# Side-chain replacements in a minibinder against UDP-glucose 4-epimerase

The target, UDP-glucose 4-epimerase or a domain of it: MAIKRLLVTKAAAEVIEQLKKENGELVFNQSGGCCDGTAPMCYAKSDFYVPSRNVKMGEICGCEFFIDKEQFEYFRHTEITIDVKEEKAAFGNSFSLEIDLGYQFITKSRIFTDEEYKEIEKDNL

The starting design, an 80-residue minibinder: SEEAAKRRWEAFLKMEKEVLALLREFVEKYEKPSDEEFEELYRKMMEALYKYWSEFNPANRARVKKRVDNKFARFVRSYQ

The site spans two stretches of the target. One runs from Tyr43 to Tyr49 and includes the acidic Asp47. The other is a loop bearing Phe91 and Phe95, followed by the helical residues Leu97, Ile99 and Asp100. The binder lays its first and third helices across both.

All structures and binding outcomes here come from computation, and none has been measured. Each round makes one or more replacements in the best design so far, called the parent, and is judged against it.

## Round 1: R63Y

Should the binder carry R63Y, its predicted affinity falls sharply. In the parent, Arg63 on helix 3 forms a hydrogen bond with the target's Ser46 and a salt bridge with Asp47. Tyrosine cannot supply that positive charge, a plausible cause of the loss, although the variant has no reliable pose to inspect. The starting design remains the parent.

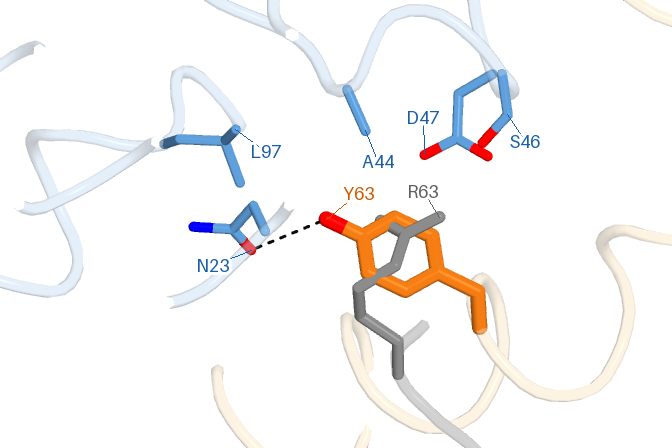
R63Y, with the old side chain in gray, the new one in orange and target residues, including Ser46 and Asp47, in blue. Throughout, dashed lines are the polar contacts of just the one model drawn; the description keeps to bonds found in a majority of the models.

## Round 2: R67Y

Carrying R67Y, the modelled complex appears far less stable than the parent's. Arg67, on helix 3, hydrogen-bonds to the backbone of the target's Phe95, lies against Phe95 and Leu97, and pairs with Asp100. The variant cannot be placed with confidence, so we can only infer that a rigid ring fits poorly where a flexible chain lay. Arg67 stays.

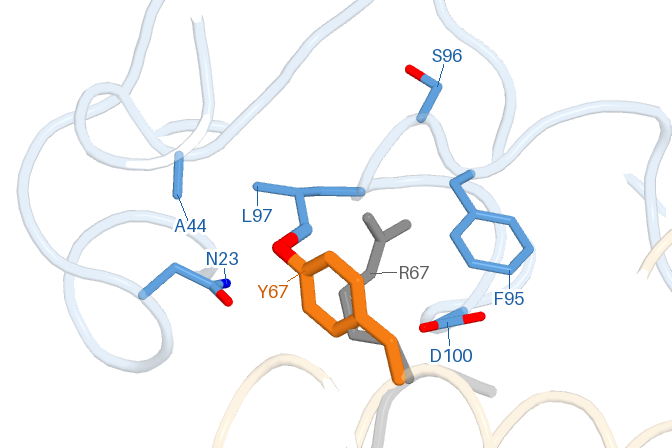
R67Y beside the target's Phe95, Ser96, Leu97 and Asp100.

## Round 3: W9I and R74T

The binder is changed by W9I and R74T, and a severe impairment of predicted binding follows. Trp9 on helix 1 nestles among the target's Tyr43, Asp47, Phe48 and Tyr49, while Arg74 on helix 3 hydrogen-bonds to the backbone of Ile99. The shorter, branched replacements may fail to reach these partners, but no trustworthy pose emerges and their effects cannot be separated. Neither is kept.

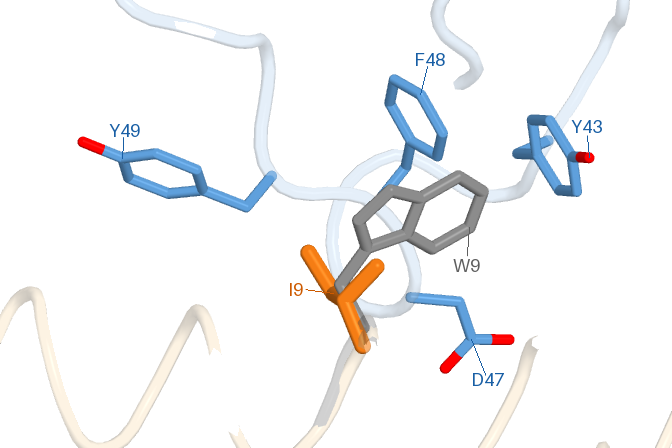
W9I among the target's Tyr43, Asp47, Phe48 and Tyr49.

## Round 4: F75L

Applied to the parent, F75L is predicted to favor binding. At this helix 3 position, both side chains rest against the target's Phe91. The new contacts arise on helix 1, where Leu20 and Leu23 now touch the target's Gly92 and Arg24 hydrogen-bonds to its backbone. The smaller leucine may let the loop settle closer while preserving a hydrophobic partner for Phe91. This variant becomes the parent.

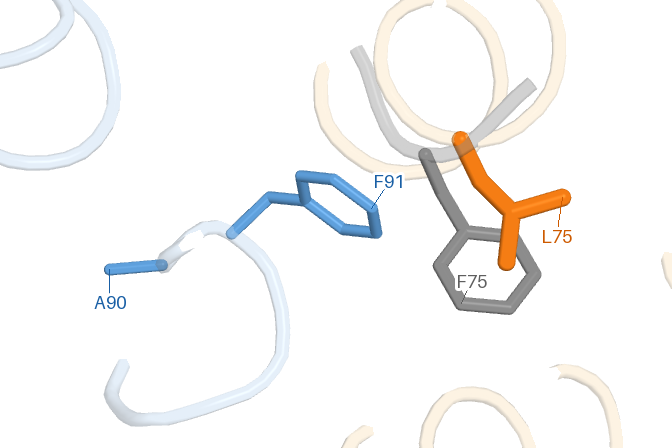
F75L next to the target's Ala90 and Phe91.

## Round 5: R24N and N60M

The computed effect of R24N and N60M on binding is a large improvement. Where Arg24 bonded to the backbone of the target's Gly92, Asn24 lies against Phe91 and hydrogen-bonds to Asn93. On helix 3, Met60 trades asparagine's hydrogen bonds with the target's Ser46 backbone and Asp47 for packing against Asp47.

The binder's Leu23 and Val27 also pick up Phe91, as Leu20 and Leu23 leave Gly92. Better burial of that ring may contribute, though neither replacement can be credited alone. Both are carried forward.

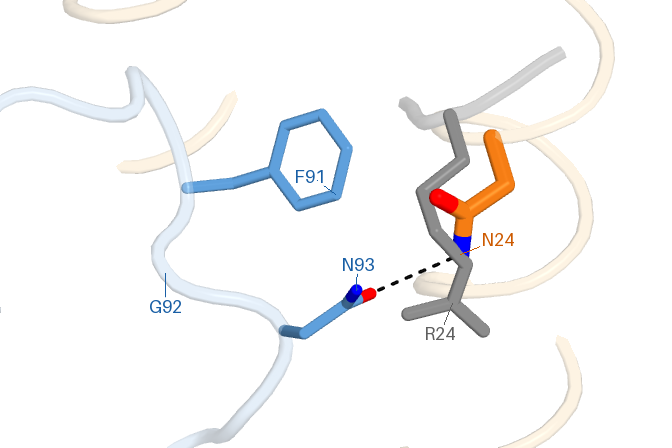
R24N facing the target's Phe91, Gly92 and Asn93.

## Round 6: R63K and R67K

With R63K and R67K, the binder's affinity is expected to drop steeply. Lys63 keeps the salt bridge to the target's Asp47. Lys67 still touches Phe95, but loses arginine's hydrogen bonds to the Phe95 and Ser96 backbone, its contact with Leu97 and its salt bridge to Asp100. The binder's Met60 also leaves Asp47. Since both charges are preserved, charge alone seems insufficient at one or both positions. The parent is unchanged.

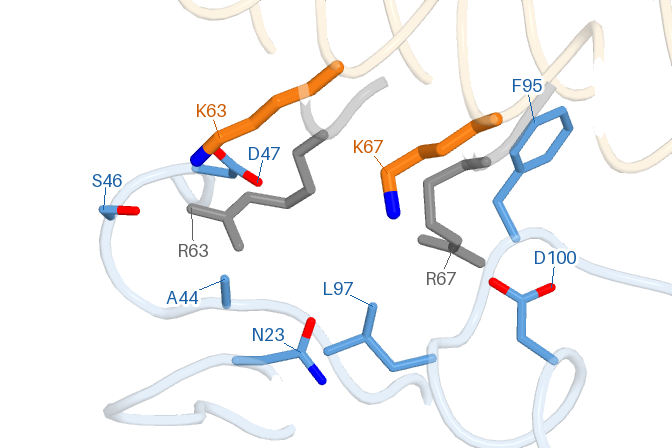
R63K and R67K with target residues including Asp47, Phe95, Leu97 and Asp100.

## Round 7: K6R and E16D

Carrying K6R and E16D, both on helix 1, the modelled complex appears about as stable as the parent's. Arg6 leans on the target's Tyr49 just as lysine does. Asp16, a carbon shorter than glutamate, still touches the target's Phe95 but loses the hydrogen bond to its backbone. That bond may be dispensable, or offset by shifts such as the binder's Phe12 meeting the target's Tyr43. Neither replacement is adopted.

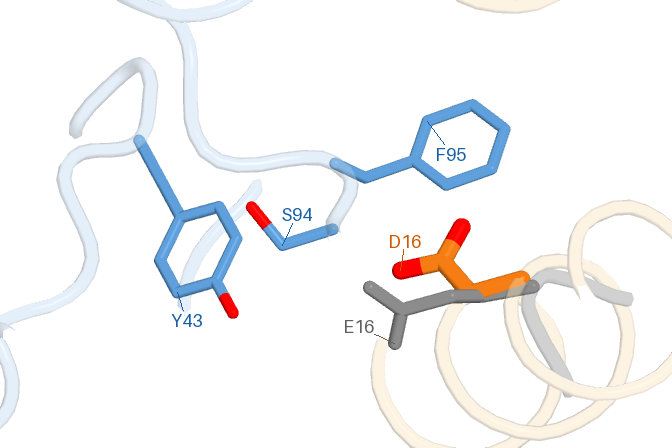
E16D near the target's Tyr43, Ser94 and Phe95.

## Round 8: W9F and L75F

The binder receives W9F and L75F, and predicted binding is greatly impaired. Phe9 retains the target's Tyr43, Phe48 and Tyr49 but no longer reaches Asp47. Phe75 still meets the target's Phe91, yet it undoes the favorable replacement of round 4, so the loss cannot be assigned solely to the smaller ring at position 9. The parent stands.

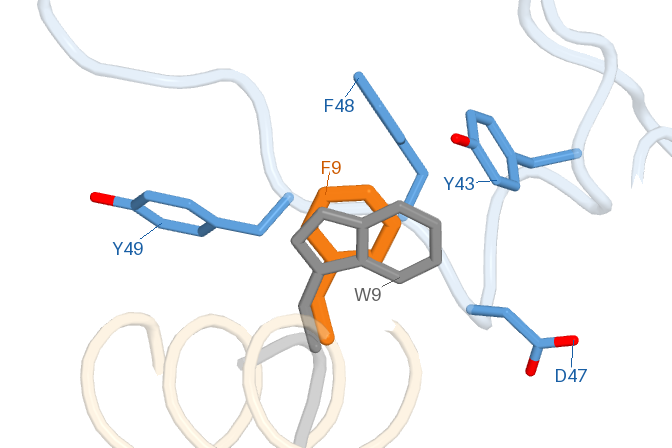
W9F set against the target's Tyr43, Asp47, Phe48 and Tyr49.

## Round 9: W9M

On its own, W9M strongly disfavors predicted binding. Met9 touches the target's Phe48 and Tyr49 but gives up Tyr43 and Asp47. This time position 9 is isolated, and the result suggests that a thin hydrophobic chain cannot cover this patch as a broad ring does. Trp9 is retained.

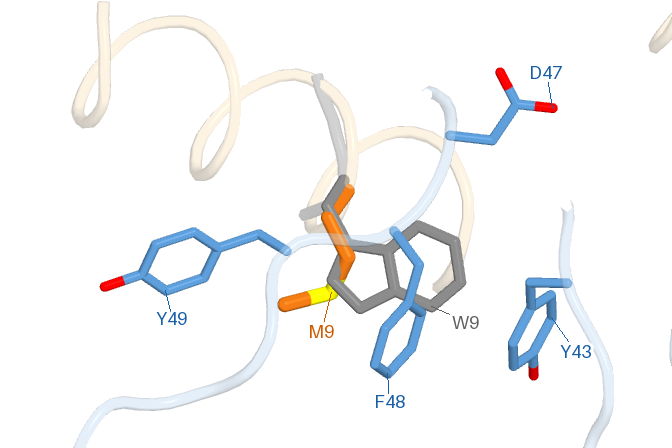
W9M with the target's Tyr43, Asp47, Phe48 and Tyr49 around it.

## Round 10: M60H and R74L

Judged against the parent, M60H and R74L bring a reduction in computed binding. His60 contacts the target's Ser46 instead of Asp47. Arg74, which in this parent touches the target's Ala90 and bonds to its backbone, gives way to a leucine resting on Phe91. The binder's Arg67 also loses its hydrogen bond to the Ser96 backbone. Either the lost polar contacts or the shift at position 60 could be responsible, and both replacements are dropped.

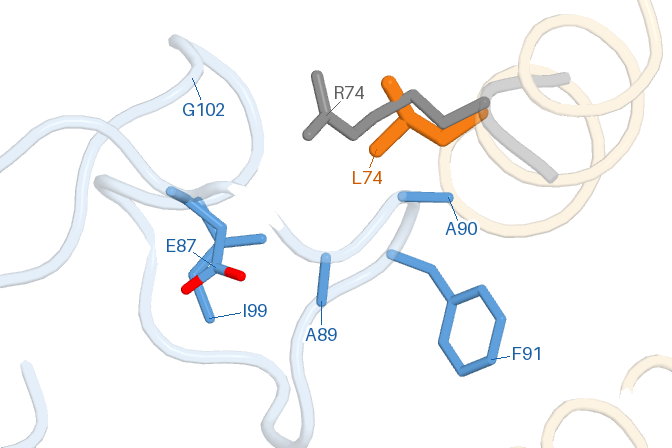
R74L amid target residues including Ala90, Phe91 and Ile99.

## Round 11: N70G

Should the binder carry N70G, its predicted affinity holds roughly steady. Asn70 on helix 3 only grazes the target's Asp100, and glycine makes no lasting contact. Meanwhile the binder's Arg74 gains a salt bridge to Asp100. Glycine generally destabilizes helices, but there seems to be little interface to lose here. The parent keeps Asn70.

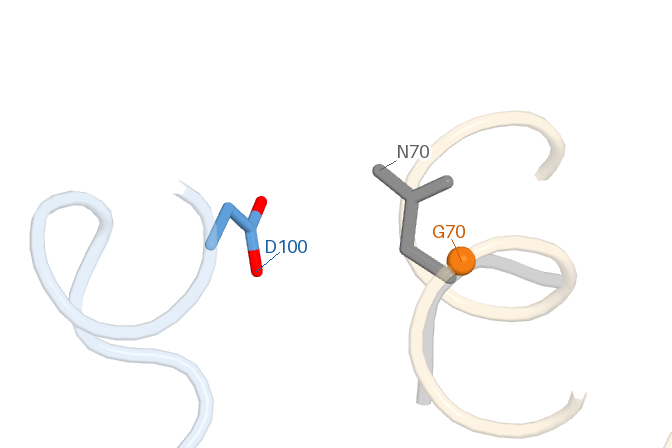
N70G opposite the target's Asp100.

## Round 12: W9Y and F12M

With W9Y and F12M, the computed complex looks about as stable as the parent's. Tyr9 holds the target's Tyr43, Phe48 and Tyr49 but not Asp47. One helical turn away, position 12 exchanges phenylalanine's contact with the target's Phe95 for methionine's with Tyr43 and Asp47. Met12 may cover what the smaller ring vacates, so tyrosine alone is not shown to match tryptophan. The pair is not taken forward.

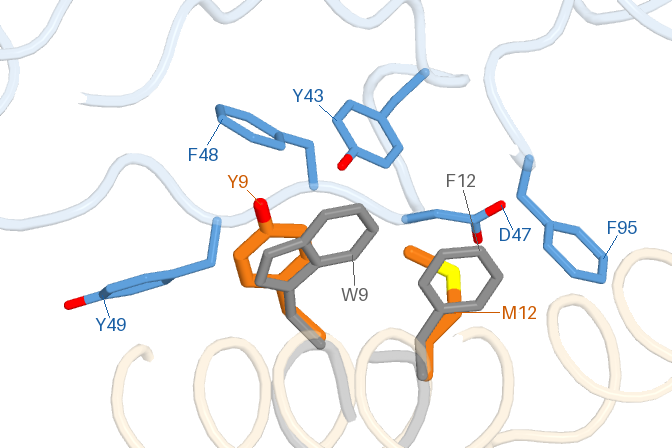
W9Y and F12M with the target's Tyr43, Asp47, Phe48, Tyr49 and Phe95.

## Round 13: R67Q and R74Q

The binder is changed by R67Q and R74Q, and predicted binding is enhanced. Gln67 keeps both the packing and the backbone hydrogen bond at the target's Phe95, while letting go of Ser96, Leu97 and Asp100. Position 74 leaves the target's Ala90, with glutamine lying on Phe91 and bonding to the Ile99 backbone. On helix 1, Phe12 gains the target's Tyr43, Leu20 gains Gly92, and Asn24 moves its hydrogen bond from Asn93 to the Gly92 backbone.

The Asp100 salt bridge thus appears dispensable in this setting. A flexible side chain that bonds to the Phe95 backbone may matter more, which would also fit the lysine and tyrosine results. The gain belongs to the pair, and both enter the new parent.

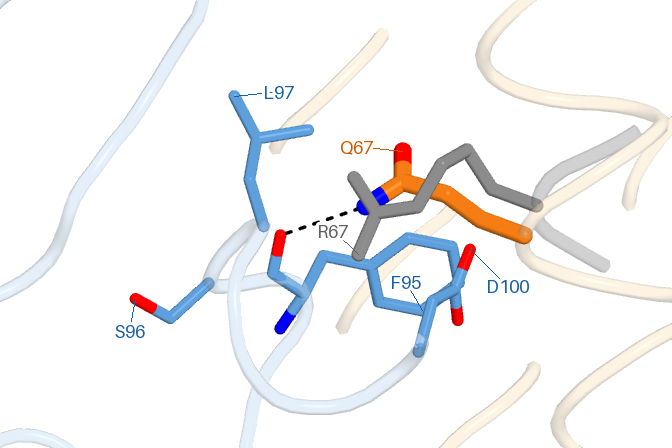
R67Q alongside the target's Phe95, Ser96, Leu97 and Asp100.

## Round 14: K6M and Q74M

Applied to this parent, K6M and Q74M are essentially neutral for predicted binding. Met6 takes over lysine's contact with the target's Tyr49, suggesting that a long side chain serves here with or without charge. Met74 stays on the target's Phe91 and packs against Ile99, perhaps making up for the lost backbone hydrogen bond. Neither is kept.

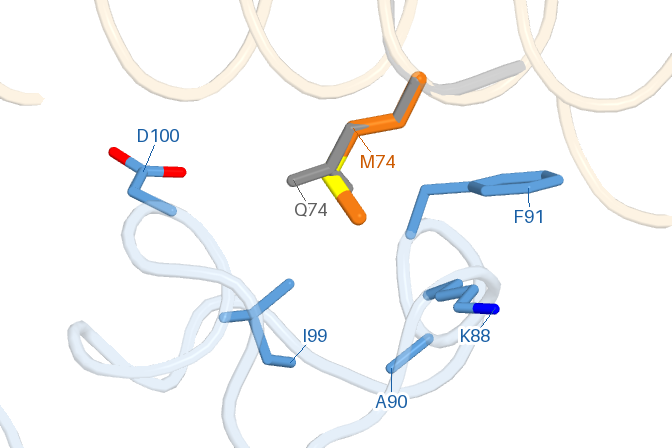
Q74M near target residues including Phe91, Ile99 and Asp100.

## Round 15: M60R and S78Y

The modelled effect of M60R and S78Y on binding is about neutral. Arg60 remains against the target's Asp47 and adds a hydrogen bond to its backbone. Near the end of helix 3, Tyr78 keeps serine's contact with the target's Phe91 and extends to Ala89. The contacts do not explain why these additions bring no benefit. The parent stays as it is.

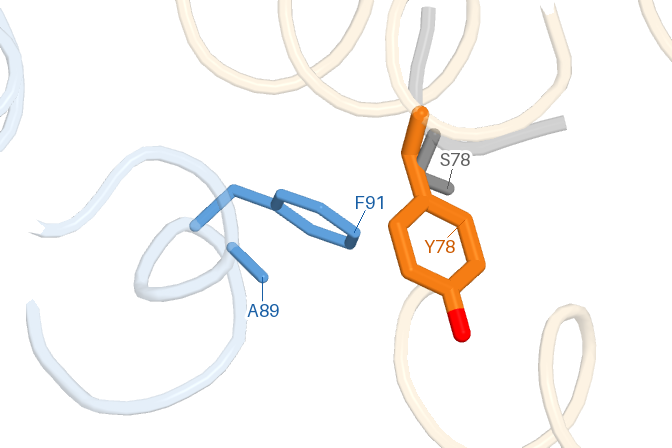
S78Y beside the target's Ala89 and Phe91.

## Round 16: E2V and R63E

If the binder takes E2V and R63E, its expected affinity falls a long way. In the parent, Glu2 on helix 1 touches and hydrogen-bonds to the target's Tyr49. Arg63 bonds to the target's Asn23, lies against Ala44 and Leu97, and pairs with Asp47. The variant yields no dependable pose. Repulsion between Glu63 and Asp47 is a likely cause, though valine's inability to make the Tyr49 hydrogen bond may contribute. Both are discarded.

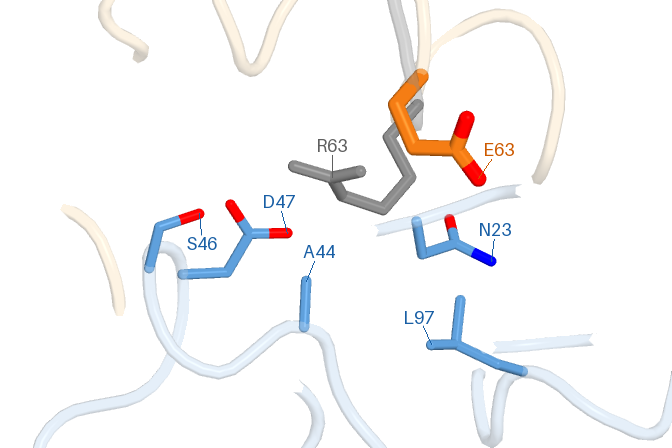
R63E, laid onto the parent's pose, with the target's Asn23, Ala44, Ser46, Asp47 and Leu97.

## The best design

The best design overall is the variant from round 13. It carries R24N, N60M, R67Q, R74Q and F75L, and is predicted to bind far better than the start.

Its sequence: SEEAAKRRWEAFLKMEKEVLALLNEFVEKYEKPSDEEFEELYRKMMEALYKYWSEFNPAMRARVKKQVDNKFAQLVRSYQ

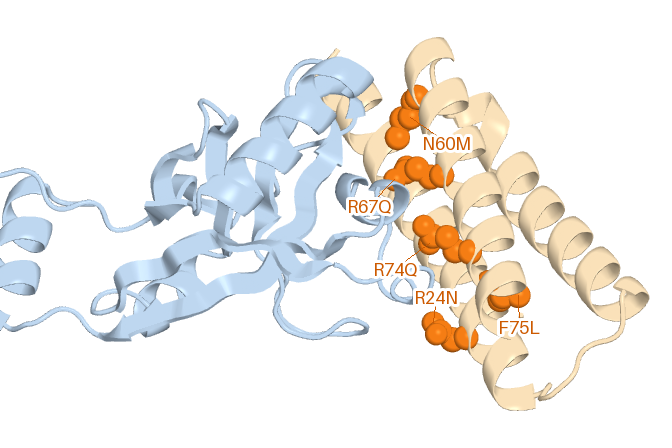
The whole final complex, with the target in pale blue, the binder in pale orange and side chains that differ from the start as orange spheres.

## What this target wants from a binder

Around the target's Asp47 and its aromatic neighbors, the predictions favor arginine at binder position 63 and a broad ring at position 9. Tryptophan serves well, and tyrosine matches it when accompanied by Met12.

At the target's loop, they favor enclosing Phe95 with binder residues Phe12, Met15, Val19, Leu20 and Val68, and Phe91 with Leu23, Val27 and Leu75. Glutamines at 67 and 74, which bond to the target's backbone, are favored as a pair, as are Asn24 and Met60. Binder positions 6, 16, 70 and 78 tolerate the replacements tried, although most were tested in pairs.

The predictions argue against replacing Arg63, putting a nonaromatic residue at 9 or tyrosine at 67, using lysines at both 63 and 67, and restoring phenylalanine at 75. Across this site, they appear to reward the fit of a side chain more than preserved charge or added contacts alone.